Editing a nanobody against ribosomal protein bL25

The target was a large ribosomal subunit protein bL25 beta domain-containing protein from Pentapetalae.

Target sequence: MFLVPKIHRDDEGNILNLVFAWAEDGSELKVEVPIVYTGEDACPGVKKGGTLVKIRKSLKYMCPSEHIPQKIEVDVSNLDIEDRVSIHDPVVHPSLKLLSKNESIPICKVKATYIDIESTEDA

Starting nanobody, numbered sequentially along the chain: EVQLVESGGGLVQPGGSLRLSCAASGVTSRYNEMGWFRQAPGKGREFVATHLSIGSRERTNYADSVKGRFTISRDNAGNSVYLQMNSLRAEDTAVYYCLFRYVAVVGPGEKREYWGQGTQVTVSS

Predicted complex (target, then binder):
Amino acid sequence: MFLVPKIHRDDEGNILNLVFAWAEDGSELKVEVPIVYTGEDACPGVKKGGTLVKIRKSLKYMCPSEHIPQKIEVDVSNLDIEDRVSIHDPVVHPSLKLLSKNESIPICKVKATYIDIESTEDA
Amino acid sequence: EVQLVESGGGLVQPGGSLRLSCAASGVTSRYNEMGWFRQAPGKGREFVATHLSIGSRERTNYADSVKGRFTISRDNAGNSVYLQMNSLRAEDTAVYYCLFRYVAVVGPGEKREYWGQGTQVTVSS
């Protein structure tokens, strides 16, 4: 049994927090894993005037001490109007178990604006 | 770890057809993008076509140069992608690479993007 430090960093390498967790051989830990969105500028839904709605800030996983995740990277660069990312969609090491619930509440979704601006620029 | 196996390349005359296949193994999330890029000698790798699978929804995109001639599709299991290439032209000659990309990854250490080894397509009379 030993204390394991875990350092969470932003995109610039700055330390966001320092987490210590107890770990034993074969032990499991409950970890709150933050979500980071990438590719917003390239998102087709947003380019069409839609809005990326970020619903969840993190997901909770049961993790073995050998596979402690640091972030969930969600690439929205290909999402279009009405697309959504569910809590089960992120690919994860097989030893991790998702603990977050309410599957009907997504990580994020792209909503149309009330008055659609239909841009069909072919270039 | 995702592995990609391309097939279906070859030599064909202008106006002919070929069907490329890319089989993915080791896929652990159905929320992914598969597709094709190509690279002619002395040129950069260029986009050809993609198939995005996200839940029960799917979306295809094509480069302007191949619209109406190429069709991308995916099998029912979602682990193989196909590129039907019709009305082939000399400028379609290239090495065609399969792309696989996850939409969301819990990491670090989980690889998001995978490329095949490439399959040669030659359009020549």
């Amino acid at each position: 049994m030993f204390l394991v430090p875990k350092i969470h960093r932003d995109d610039e390498g700055n330390i966001l927090n320092l987490v210590f967790a107890w770990a034993e051989d074969g032990s499991e830990l409950k970890v709150e894993v933050p979500i980071v969105y990438t590719g917003e500028d390239a998102c087709p839904g947003v380019k069409k005037g839609g809005t990326l709605v970020k619903i969840r800030k993190s997901l909770k996983y049961m993790c073995p001490s050998e596979h402690i995740p640091q972030k969930i990277e969600v690439d929205v660069s290909n999402l279009d109007i009405e697309d959504r990312v569910s809590i089960h969609d992120p690919v994860v090491h097989p030893s991790l178990k998702l603990l977050s619930k309410n599957e009907s509440i997504p990580i994020c979704k792209v909503k149309a604006t009330y008055i659609d601006i239909e841009s069909t620029e072919d270039a | 770890e995702v592995q990609l196996v391309e097939s279906g390349g070859g030599l064909v005359q202008p106006g002919g057809s070929l069907r490329l296949s890319c089989a993915a193994s080791g896929v652990t999330s159905r929320y992914n993008e598969m597709g094709w890029f190509r690279q002619a000698p002395g040129k950069g790798r260029e986009f050809v076509a993609t198939h995005l699978s996200i839940g029960s929804r799917e979306r295809t995109n094509y480069a302007d140069s191949v619209k109406g001639r190429f069709t991308i599709s995916r099998d029912n299991a979602g682990n193989s992608v196909y590129l039907q290439m019709n009305s082939l032209r000399a400028e379609d000659t290239a090495v065609y690479y399969c792309l696989f990309r996850y939409v969301a990854v819990v990491g670090p250490g989980e690889k998001r993007e995978y490329w095949g080894q490439g399959t040669q397509v030659t359009v020549s009379s």

All structures and effects on binding were computed, not measured.

T28K with Y31H, in the binder's CDR1, appeared beneficial to predicted binding. K28 lay against target V91, which threonine had only grazed. H31 kept the tyrosine's contact with target D89 and added a hydrogen bond to it. Either gain may have offset the lost salt bridge between binder R101 and target D75. This variant became the template.

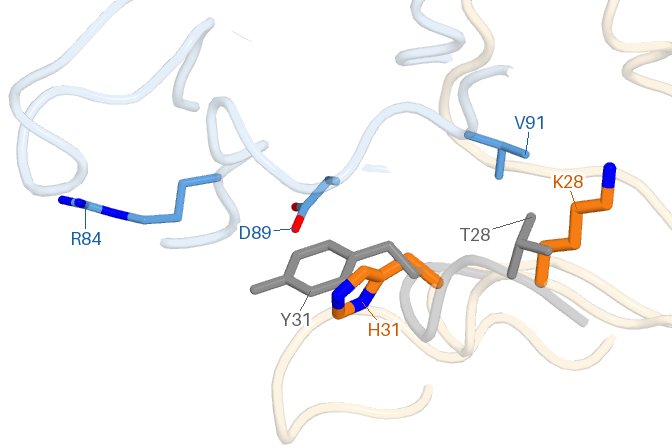
Y31H and T28K near target D89 and V91, with old side chains gray, new ones orange and target residues blue. Only one of the repeated predictions is pictured each time, with dashes for its possible hydrogen bonds; the discussion ignores those that don't recur across predictions.

With R59Q and A104L, affinity probably sank far below the template's, and no reliable pose emerged. In CDR2, R59 had formed a salt bridge with target D83, which neutral glutamine cannot do. In CDR3, A104 had nestled against target V74 and P90, where leucine may have been too large.

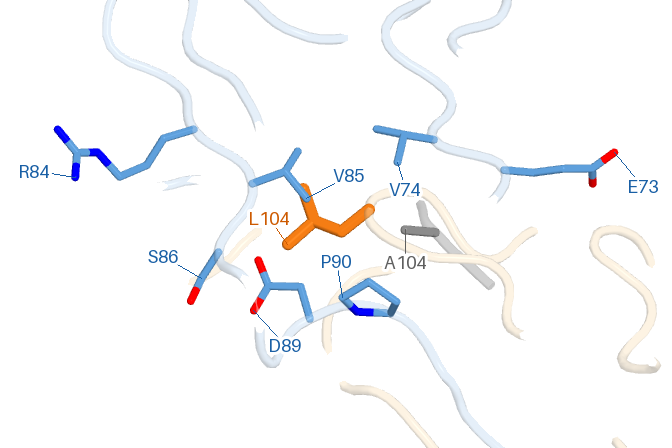
A104L laid onto the earlier pose, near target V74 and P90.

The modelled effect of G107F with R112E, both in CDR3, was strongly detrimental. G107 had made backbone hydrogen bonds with target Q70 and K71, whereas F107 rested on target V91 in a shifted pose. Reversing the charge at 112 removed a salt bridge to target D75, and binder V103 also lost its backbone bond to that residue.

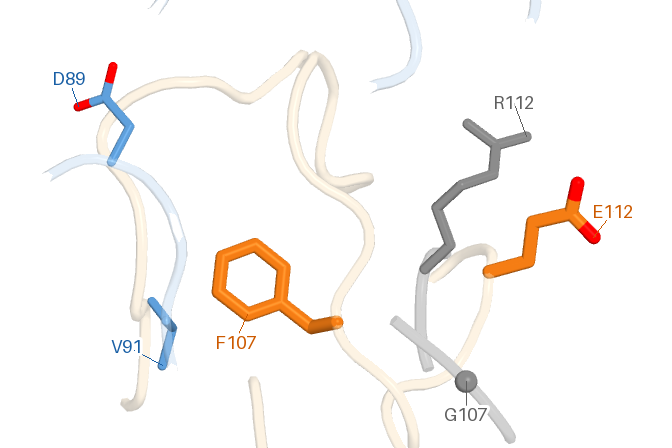
G107F and R112E with target D89 and V91, the old binder laid onto the new pose.

The S29D and V106A variant lost predicted affinity. D29 brought a negative charge close to target D89, which serine had merely brushed. A106 kept the valine's backbone bond to target V91 but no longer reached target Y61 or I72. Both charge repulsion and poorer hydrophobic filling were plausible costs.

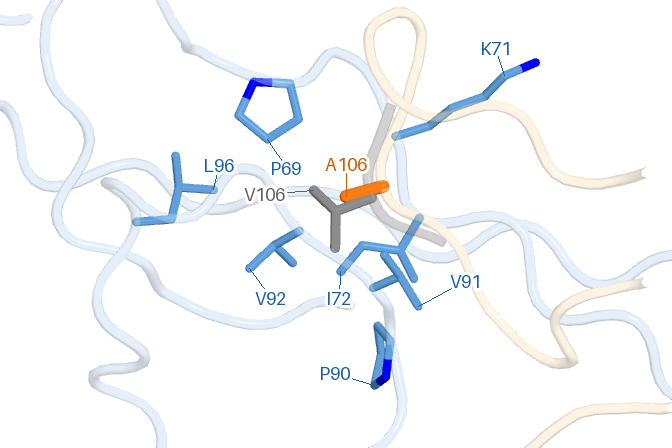
V106A among target P69, I72, V91 and V92.

The binder was next changed by G107D, with no net effect on computed binding. Aspartate preserved the backbone bonds to target Q70 and K71 and leaned against K71, while binder V106 lost touch with target I72. Glycine was evidently not essential here, but the template was unchanged.

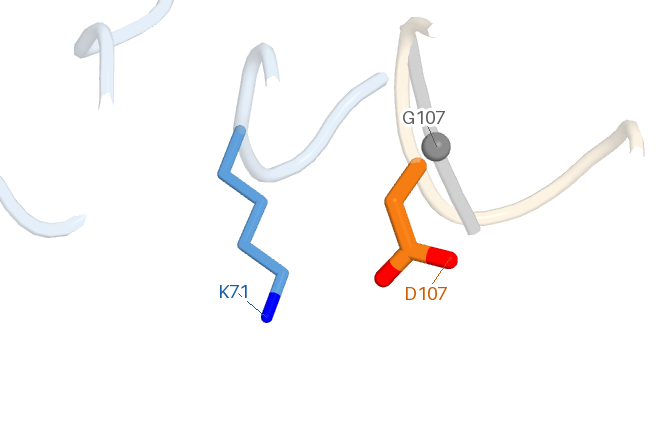
G107D beside target K71.

V103F with V105N appeared highly detrimental to predicted binding and left the pose uncertain. These CDR3 valines had paired through their backbones with target D75 and E73 along a strand. Valine favors an extended backbone, so a bulky ring or a less strand-friendly asparagine may have disturbed the pairing.

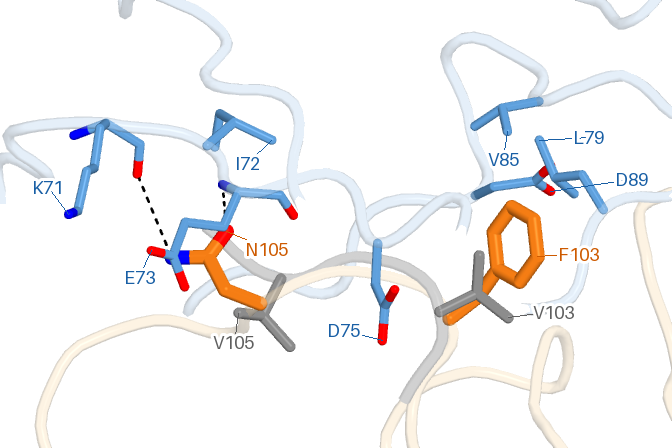
V103F and V105N near target E73 and D75.

The affinity of the L52Q and Y102K variant probably fell below the template's. Q52 in CDR2 added a hydrogen bond to the leucine's contact with target N78, and K102 in CDR3 touched target V91 as tyrosine had. However, binder K28 left target V91 and binder R59 lost its bridge to target D83. One new hydrogen bond did not guarantee a better interface.

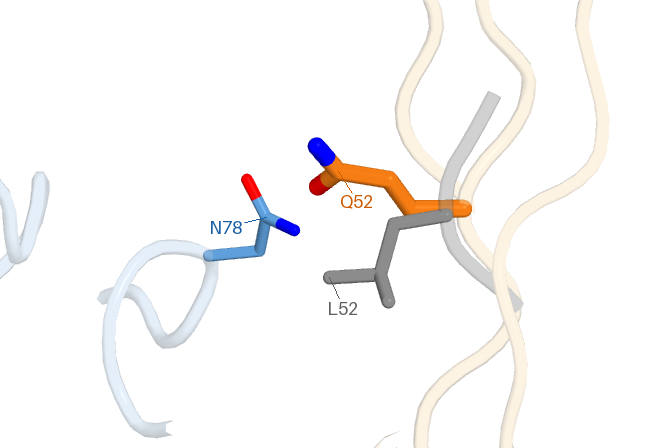
L52Q beside target N78.

The predicted effect of H31N, A104P and G107Y together was severely unfavorable, and the complex could not be modelled with confidence. All three original residues had hydrogen-bonded to the target. Proline was a natural suspect because it lacks a backbone NH, and A104 had paired backbone to backbone with target V91, but no edit was tested alone.

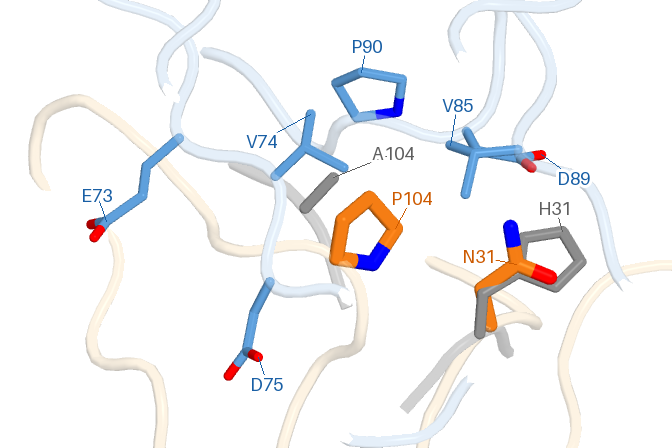
A104P and H31N near target V74, D89 and P90.

The G107T and E110M variant lost much of its modelled affinity. As the pose shifted, T107 traded backbone bonds with target Q70 and K71 for bonds to target V91. M110, also in CDR3, extended the glutamate's contacts to target H93. Meanwhile binder V103 and A104 lost their hold on target D75 and V74, suggesting weaker strand pairing.

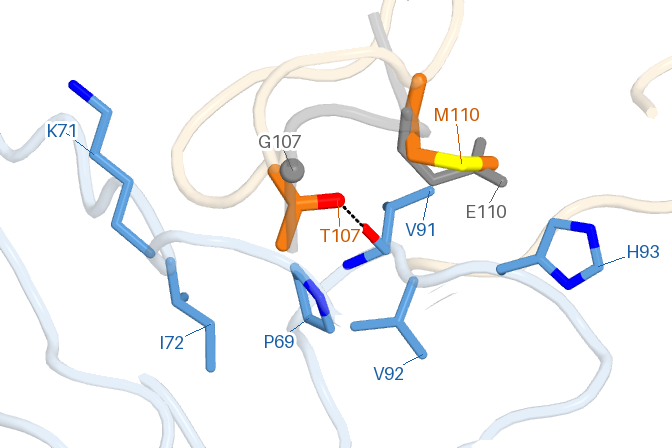
G107T and E110M near target I72, V91, V92 and H93.

The binder was then changed by P108I and R112Q. Severe impairment was predicted, with no dependable pose. P108 had rested on target Q70 and may have shaped the CDR3 turn, while glutamine could not replace the salt bridge from R112 to target D75.

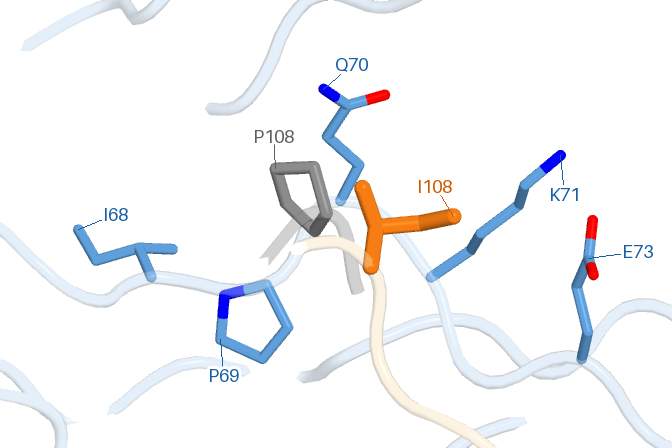
P108I near target Q70 and K71.

I54H with G107L appeared very harmful to computed binding. H54 in CDR2 met target D83 and R84 more fully than isoleucine had. L107, though, gave up the backbone bonds to target Q70 and K71 and only skimmed target V91, plausibly a poor exchange.

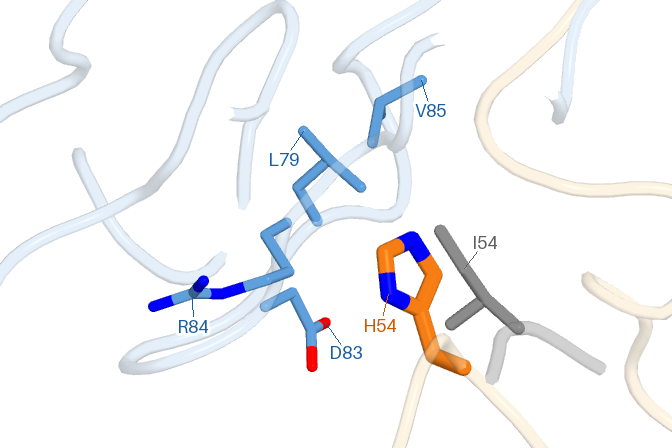
I54H near target D83 and R84.

The R112Y variant's affinity probably dropped far below the template's, and no convincing pose was found. As a lone edit, it showed that this template depended on the arginine, most likely for its salt bridge to target D75.

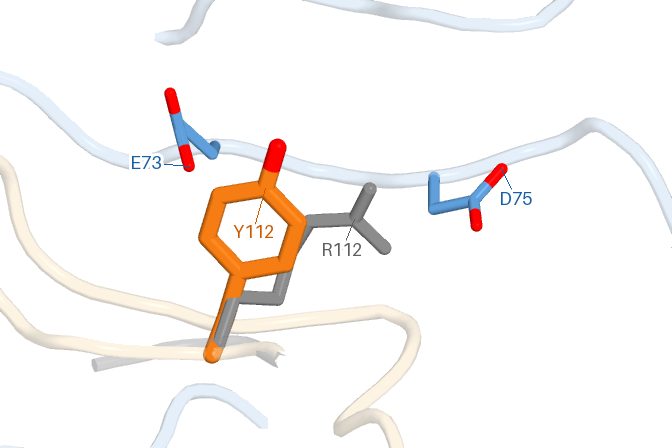
R112Y laid onto the earlier pose, near target E73 and D75.

The predicted effect of G107V was favorable, and it became the template. Valine gave up the glycine's backbone bonds and settled on target V91 in a shifted pose. Binder R30 gained a salt bridge to target D89, and binder I54 reached target N78 and L79, although binder E33 and L52 left N78. The unfavorable variants carrying F107 and T107 had rearranged in similar ways, but alongside other edits, so contacts alone did not explain the difference.

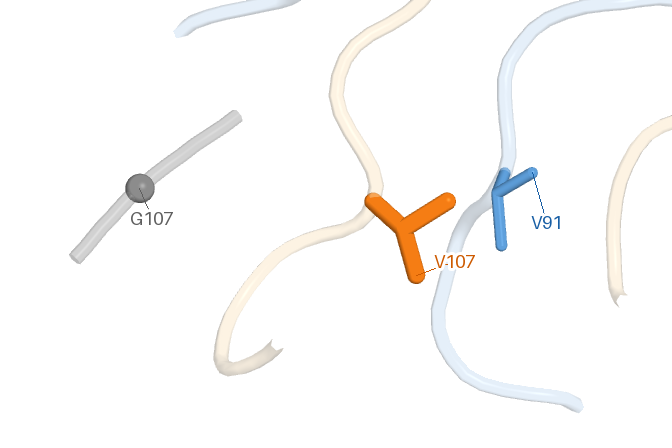
G107V beside target V91, the old binder laid onto the new pose.

The R59S, Y102I and P108E variant gained predicted affinity and became the template. The pose moved again. S59 abandoned the arginine's bonds to target N78 and D83, but binder R57 now bonded to the N78 backbone. I102 found target V91, which tyrosine had ceased to touch steadily. Whereas P108 had lain on target V91, E108 hydrogen-bonded to the backbones of target Q70 and K71. The backbone NH that proline lacks may have helped, though the credit could not be divided.

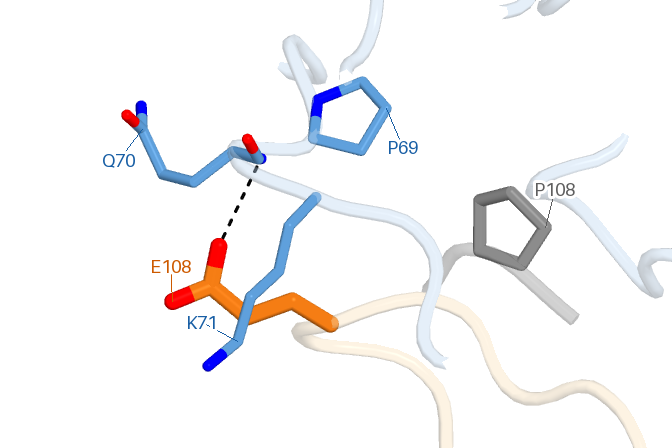
P108E near target Q70 and K71, the old binder laid onto the new pose.

The binder was further changed by S29G and R112Y, and enhanced binding was predicted, making this the template. Position 29 only grazed target V91 before and after, and neither residue at 112 held the target steadily. Any gain was presumably indirect, as binder K28 and V107 picked up target V91 and V92, respectively. R112Y, so costly earlier, was probably tolerated because the arginine's salt bridge had already gone.

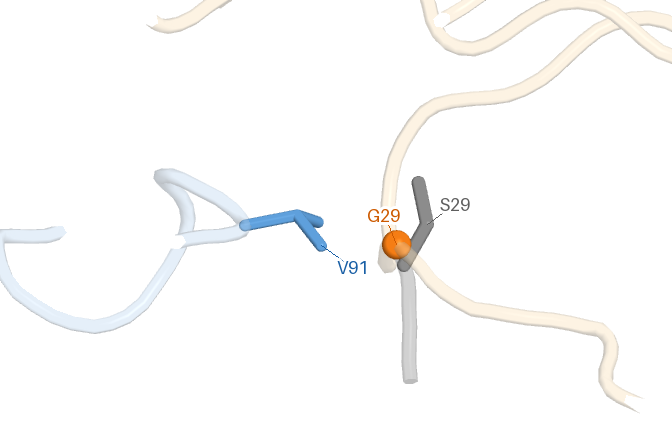
S29G near target V91.

V107Y with E108P appeared strongly detrimental to modelled binding. Y107 kept the valine's contacts with target P69 and V92 but lost P90. P108 touched target K71 and E73 without the glutamate's hydrogen bonds, and binder E110 let go of target H93. An oversized ring, broken backbone pairing or both could have been responsible.

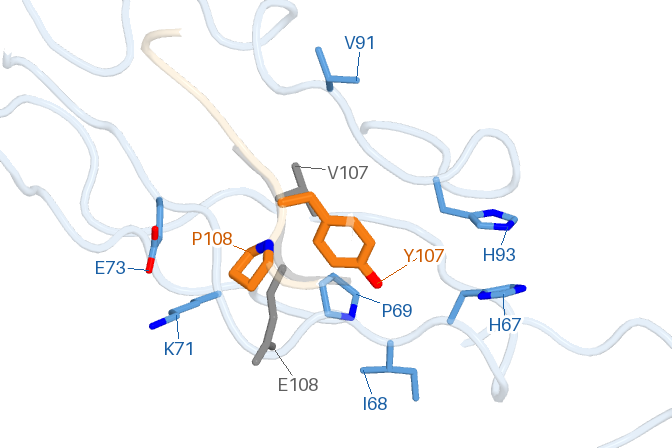
V107Y and E108P near target P69, K71 and E73.

With L52I, I54L and V106P, affinity probably fell far below the template's, and no trustworthy pose remained. The two CDR2 swaps reshaped side chains that had lain against target N78. V106 had by now been pairing with the backbone of target E73, a bond that proline would be expected to disrupt.

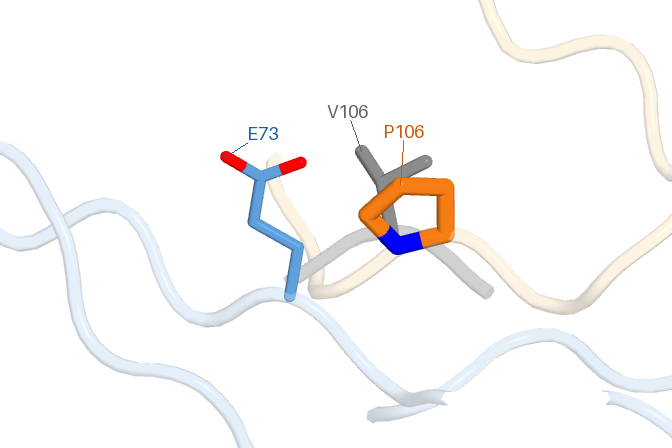
V106P laid onto the earlier pose, beside target E73.

The best design carried T28K, S29G, Y31H, R59S, Y102I, G107V, P108E and R112Y. It had a confidently modelled interface and was predicted to bind far better than the starting nanobody.

Final sequence: EVQLVESGGGLVQPGGSLRLSCAASGVKGRHNEMGWFRQAPGKGREFVATHLSIGSRESTNYADSVKGRFTISRDNAGNSVYLQMNSLRAEDTAVYYCLFRIVAVVVEGEKYEYWGQGTQVTVSS

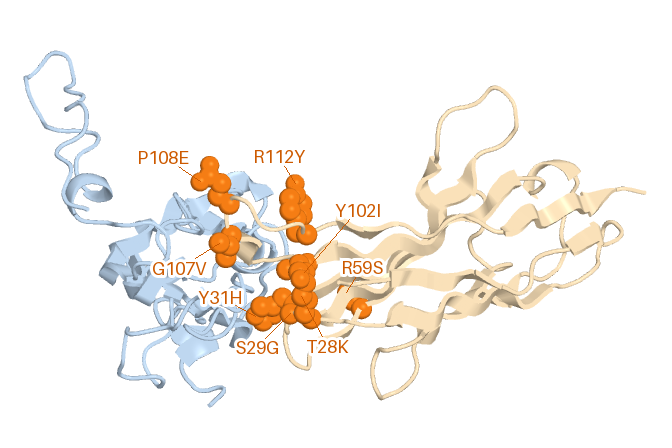
The final complex, with the target pale blue, the binder pale orange and side chains that differ from the start as orange spheres.

Overall, the predictions favored a CDR3 that paired its backbone with the target from Q70 to D75. Binder positions 103, 105 and 107 did this at the start, and 104, 106 and 108 at the end, a slip of one residue. In that final arrangement, compact hydrophobic side chains suited the neighboring surface: binder V105 against target V74, V85 and P90, binder V107 against target P69, P90 and V92, and binder I102 against target V91.

Around this core, the favored design met the target's acidic residues with complementary partners, using binder R30 and H31 for target D89 and binder R57 for target D83. Aliphatic side chains at binder 52 and 54 covered target N78 and L79, while binder K28 and E110 reached target V91 and H93.

The predictions argued against proline at backbone-pairing positions, large side chains at binder 107 and negative charge beside target D89, although these all came from combined edits. They also favored keeping a basic residue at binder 112 for as long as the pose let it reach target D75, so each edit had to be judged in the pose of its own template.